The target was a Chitinophaga protein of the SMI1/KNR4 (SUKH-1) family, possibly a single domain of it. Its site was a helical surface rich in aromatic side chains, with polar and charged residues alongside.

Target sequence: MAAEYLYMDFLLGYKEYFGIAGACTEEEVTEIEGKLGVKFPRSYREVYLILGKHRGFRFIDDNSYKFPQYEEMRAGAEEIMSQCDIDFVLDKNMFIVGCFMENGIFYFFKLNEGDDPPVYRYEEGDREYKLTAESCSSFIQQRNWYSGYLYLKKGEDKKSEKG

Starting 78-residue minibinder: MTFEELKADLFRILENAMERYGLSDEKRKELRRLFEELMEEAEKNEDSQEKIVFKFFKILIKNGGLTLYEIFTVIANQ

A model of the two together, with the target as the first chain:
Amino acid sequence: MAAEYLYMDFLLGYKEYFGIAGACTEEEVTEIEGKLGVKFPRSYREVYLILGKHRGFRFIDDNSYKFPQYEEMRAGAEEIMSQCDIDFVLDKNMFIVGCFMENGIFYFFKLNEGDDPPVYRYEEGDREYKLTAESCSSFIQQRNWYSGYLYLKKGEDKKSEKG
Amino acid sequence: MTFEELKADLFRILENAMERYGLSDEKRKELRRLFEELMEEAEKNEDSQEKIVFKFFKILIKNGGLTLYEIFTVIANQ
């Protein structure tokens, strides 16, 4: 039998460990796609099906997965790009998955590069973006696991201080 | 956090996991070898700490037979 989630099943273990709620239904994801005028790759759709409503999700490094903030992320990416001459434009095929204004960095995948597309990174000052992850699932997984590690390590440090 | 501090912390996690979950001597030896290889390659390639932690977790899962839950439990309790 095929797994219910093809790309993001690692998020279920994370969700269970930290007691996180907030999944979207299939219908809710379709509504989001309609409002944004896009069709998500299957991998990214799965993020919403597992965690799409979670507002306090600290272990993905920013709020890039929150539906209400997408237009702000896109505006942020355009702001970052406006700081210097660049060799590309941010077009409708590029979907922003993280934007870090303080660091001048944003991440995106292209909507036409399959169900688990590569992720690209642009850093302010560069003329072009670069490949940063071979797939959306590996991008999310790396950030997810590292954030979990850092969070639990910080909690361990606090126990030592109280000691 | 420095590379050496990360290496020391990940080594501590490895040893604690092997002890907490009672891994066989054979598996412990394999995991230590893989850990040393990971850290040598990571230093040579100048891997980010995010990437190093990711590869470390993959070793624990794939070669150690641990779940993510078990790995987080070790980190939280050391």

The binder met this site with helices 1, 3 and 4. All structures and binding effects were model predictions, and experiments might show something different.

## Trial 1: F72H, T73L, I75F

In binder helix 4, Phe72 lay against target Tyr14, Tyr17, Phe18, Gly148 and Leu152, while Thr73 grazed Tyr17 and Ile75 touched Leu152. Together, the changes were predicted to be very harmful. No reliable binding arrangement emerged, possibly because polar histidine suited that hydrophobic patch poorly.

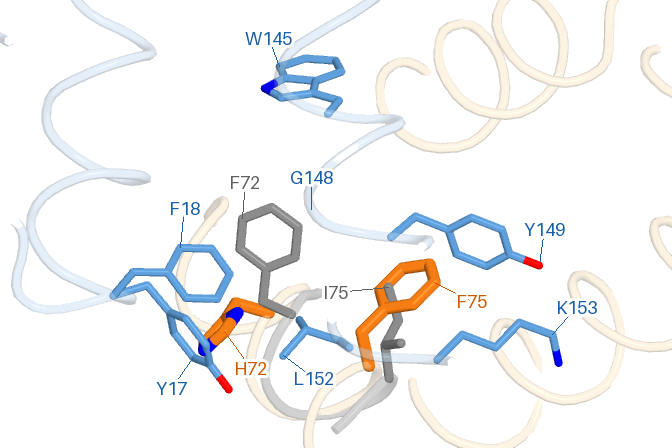
F72H and I75F overlaid on the earlier pose near target Tyr17, Phe18 and Leu152, with old side chains gray, new ones orange and target residues blue. Only one of the repeated predictions is pictured each time, with dashes for its possible hydrogen bonds; some don't hold up in repeat predictions, and the text doesn't count them.

## Trial 2: V53T

Val53, in binder helix 3, rested against target Tyr146 and Tyr149. The change was predicted to be harmless but brought no gain, so the starting design remained the current lead. Threonine kept both contacts, probably because its branched shape resembles valine's.

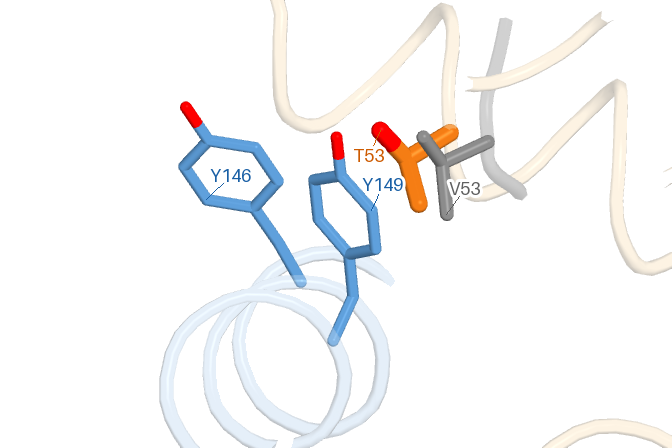
V53T beside target Tyr146 and Tyr149.

## Trial 3: D9S, E50K, V53S

Binder Asp9 hydrogen-bonded to target Tyr149 and formed a salt bridge with Lys153. Binder Glu50 paired with target Arg143, and Val53 touched Tyr146 and Tyr149. The variant was a far poorer predicted binder and could not be placed confidently. Removing both acids and bringing lysine near Arg143 probably spoiled the charge pairing.

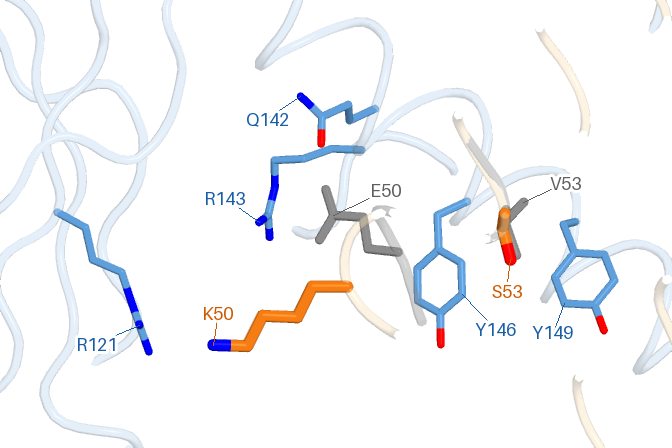
E50K and V53S overlaid on the earlier pose near target Arg143, Tyr146 and Tyr149.

## Trial 4: L10A, F57Q, I75K

Binder Leu10, Phe57 and Ile75 contacted target Tyr149, Trp145 and Leu152, respectively. Replacing them was predicted to destabilize the complex severely. The binder's position became uncertain, plausibly because all three contacting helices lost hydrophobic surface at once.

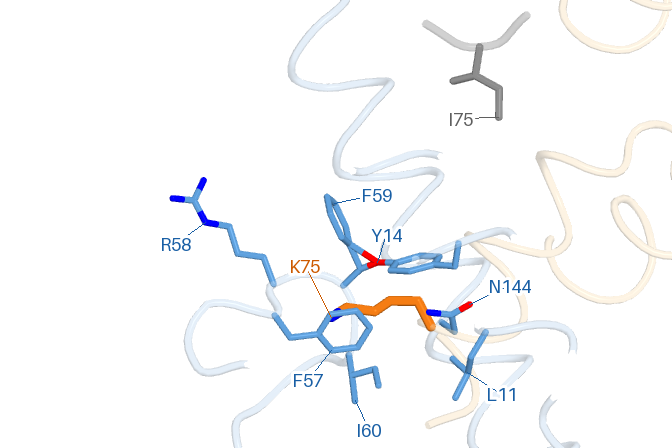
I75K overlaid on the earlier pose, with the target's Leu11, Tyr14, Phe59 and Asn144.

## Trial 5: L10W, L68V, Y69V

Leu10 in binder helix 1 touched target Tyr149. In helix 4, Leu68 met target Tyr14 and Trp145, and Tyr69 met Tyr17. The combination was predicted to be helpful and became the current lead.

Trp10 stayed on Tyr149, Val68 kept only Trp145, and Val69 reached target Gly13 as well as Tyr17. Binder Met1 and Ala76 gained contacts with target Tyr149 and Leu152, respectively. The broader ring may have covered Tyr149 better, or the compact valines may have let helix 4 settle closer, but no change was tested alone.

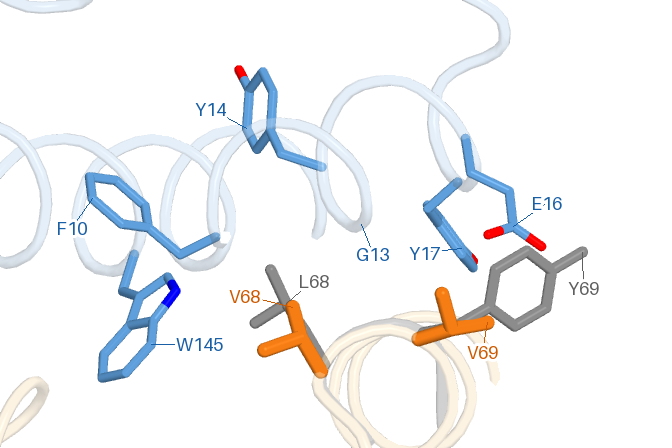
L68V and Y69V near target Gly13, Tyr14, Tyr17 and Trp145.

## Trial 6: Q49H, E50D, F54W

Along binder helix 3, Gln49 touched target Tyr146; Glu50 met Gln142, Arg143 and Tyr146; and Phe54 met Gln141, Gln142 and Trp145. The set was predicted to be harmless, with no clear benefit, and was not kept. His49 still touched Tyr146, and Trp54 added contact with target Ser138 and a hydrogen bond to Gln141. The shorter Asp50 preserved the Arg143 salt bridge but packed less extensively, so gains and losses may have cancelled.

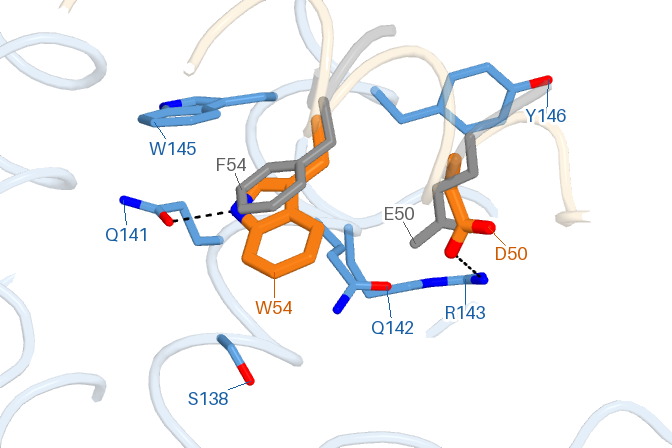
F54W and E50D near target Ser138, Gln141, Arg143 and Trp145.

## Trial 7: E50M

Binder Glu50 combined its salt bridge to target Arg143 with packing against Gln142 and Tyr146. This single change gave a much poorer predicted binder, with no dependable placement. Methionine offers similar reach without the charge, suggesting that the carboxylate mattered.

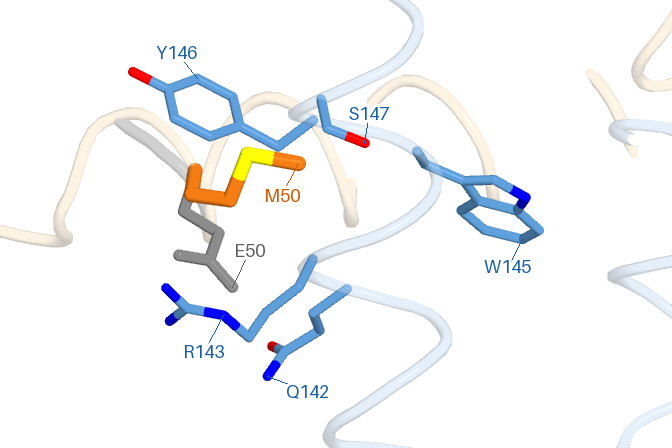
E50M overlaid on the earlier pose near target Gln142, Arg143 and Tyr146.

## Trial 8: I75L

In the current lead, Ile75 sat against target Tyr149 and Leu152. Leucine was predicted to be very harmful, leaving the binding geometry unresolved. The two side chains are equal in size, so the fit may have depended on where they branch.

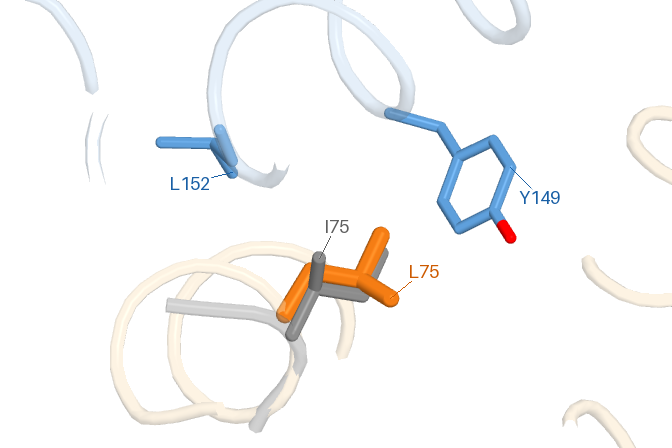
I75L overlaid on the earlier pose beside target Tyr149 and Leu152.

## Trial 9: W10F, F57W, V69W

Binder Trp10 touched target Tyr149, Phe57 touched Trp145, and Val69 touched Gly13 and Tyr17. These changes were predicted to destabilize the complex strongly. Each new ring kept its aromatic partner, but the binder shifted, losing contacts that included position 69 with Gly13 and the packing of its Glu50 against target Arg143. The bulk of the new tryptophans may have displaced it.

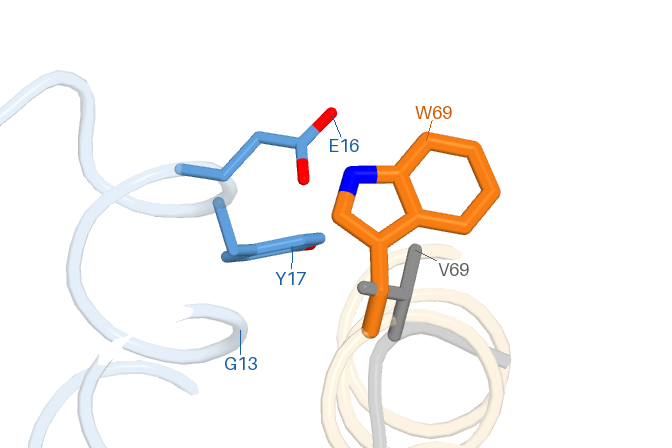
V69W near target Gly13, Glu16 and Tyr17.

## Trial 10: F57L

The ring of binder Phe57 lay against target Trp145. With leucine there, the design was a poorer predicted binder. Leu57 still reached Trp145, although binder Glu50 lost its packing against target Arg143. A smaller aliphatic group probably matched the flat indole less well.

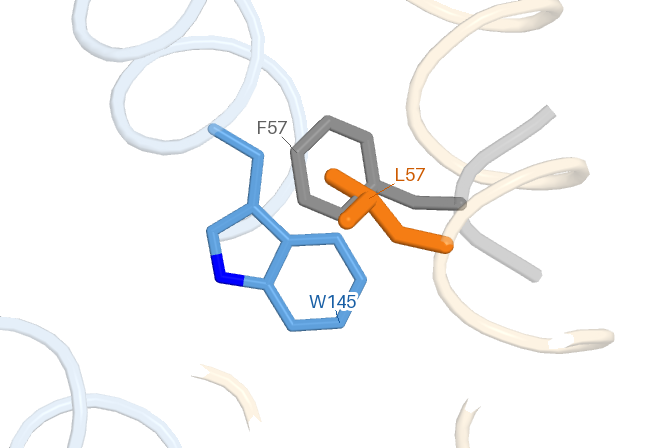
F57L beside target Trp145.

## Trial 11: I75M

This change again replaced binder Ile75, the neighbor of target Tyr149 and Leu152. It was predicted to be highly harmful, and no credible complex was obtained. Like leucine, methionine is hydrophobic but lacks isoleucine's branch near the backbone, which again pointed to shape.

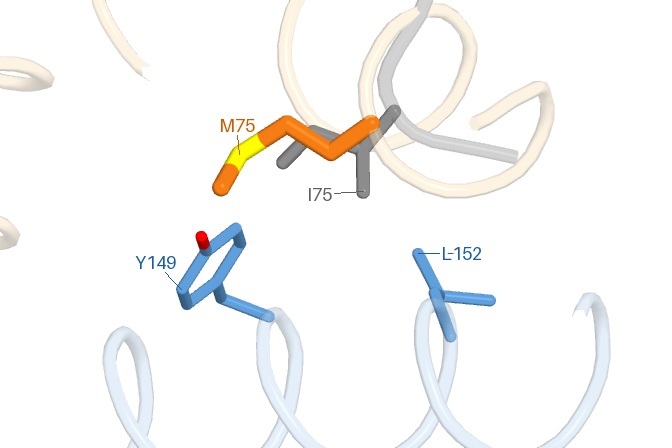
I75M overlaid on the earlier pose beside target Tyr149 and Leu152.

## Trial 12: E50N, F57W, V69L

Binder Glu50 paired with target Arg143, Phe57 met Trp145, and Val69 met Gly13 and Tyr17. The result was a far poorer predicted binder whose position was uncertain. Loss of the negative charge was a plausible cause, as with E50M, though the two larger side chains may have contributed.

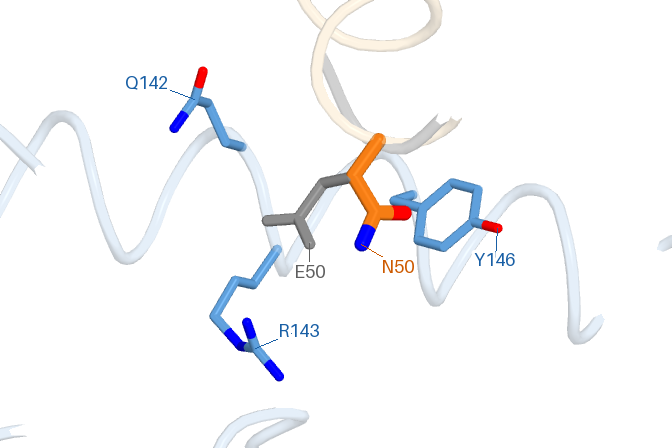
E50N overlaid on the earlier pose near target Gln142, Arg143 and Tyr146.

## Trial 13: F54H

Binder Phe54 lay against target Gln141, Gln142 and Trp145. Histidine was predicted to stabilize the complex, and this variant became the current lead. His54 kept all three contacts and added a hydrogen bond to Gln141. A polar ring seemed to suit this partly polar patch; Trp54 had also bonded to Gln141, but its bulk or accompanying changes may have masked any benefit.

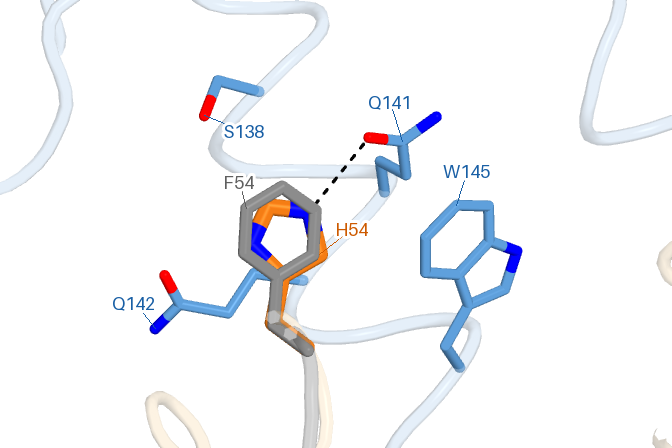
F54H near target Ser138, Gln141, Gln142 and Trp145.

## Trial 14: I61L

Ile61, in binder helix 3, contacted target Trp145. The change was predicted to destabilize the complex greatly, and no trustworthy arrangement remained. Altered branching may have mattered, but that contact alone did not explain so large an effect.

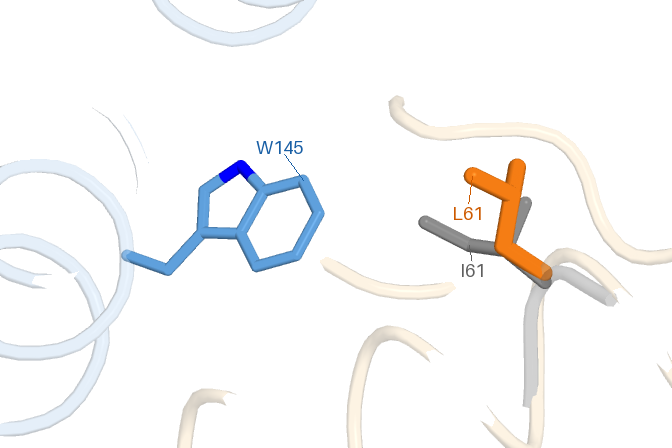
I61L overlaid on the earlier pose beside target Trp145.

## Trial 15: F72E, I75L, Q78A

Binder Phe72 occupied the patch around target Tyr14, Tyr17 and Phe18, Ile75 touched Tyr149 and Leu152, and the terminal Gln78 brushed Glu156. The set was predicted to be very harmful and yielded no convincing placement. A charge among hydrophobic rings was probably costly, and I75L alone had already fared badly.

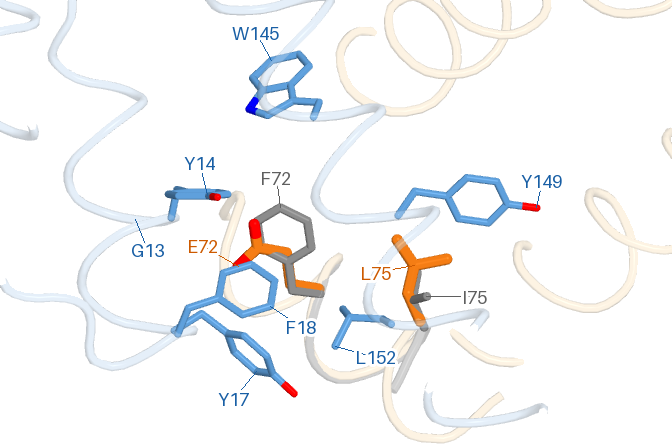
F72E and I75L overlaid on the earlier pose near target Tyr14, Tyr17, Phe18 and Leu152.

## Final design and target preferences

The best design came from trial 13 and carried L10W, F54H, L68V and Y69V. It was a far better predicted binder than the starting design, with a confidently modelled interface.

Final sequence: MTFEELKADWFRILENAMERYGLSDEKRKELRRLFEELMEEAEKNEDSQEKIVHKFFKILIKNGGLTVVEIFTVIANQ

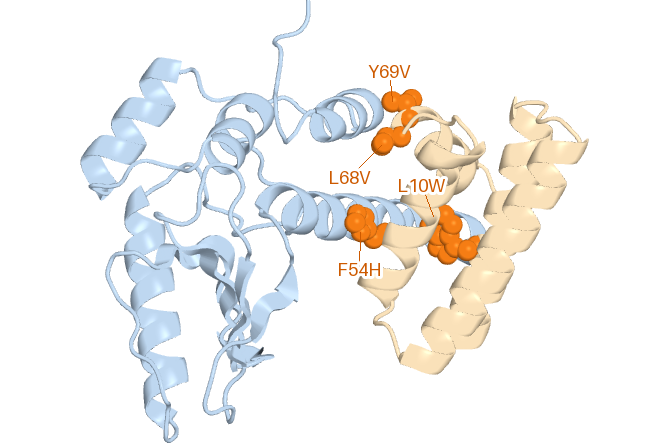
The final complex, with the target pale blue, the binder pale orange and side chains that differ from the start as orange spheres.

The predictions favored closely fitted hydrophobic side chains across the site: binder Phe57 and Ile61 on target Trp145, Phe72 among Tyr14, Tyr17 and Phe18, and Ile75 against Tyr149 and Leu152. Binder position 53 accepted valine or threonine. Trp10 and the compact Val68 and Val69 were favored as a group.

Among polar contacts, the predictions favored an acid at binder position 50 facing target Arg143, and a hydrogen-bonding histidine at 54 facing Gln141. Binder Asp9 kept its salt bridge to target Lys153, though it was never tested alone. The changes to avoid, as modelled, were removing the charge at 50, exchanging Phe57 for leucine, and replacing Ile61 or Ile75 even conservatively. Combinations that put a polar residue at 72, or tryptophans at 57 and 69, were also disfavored.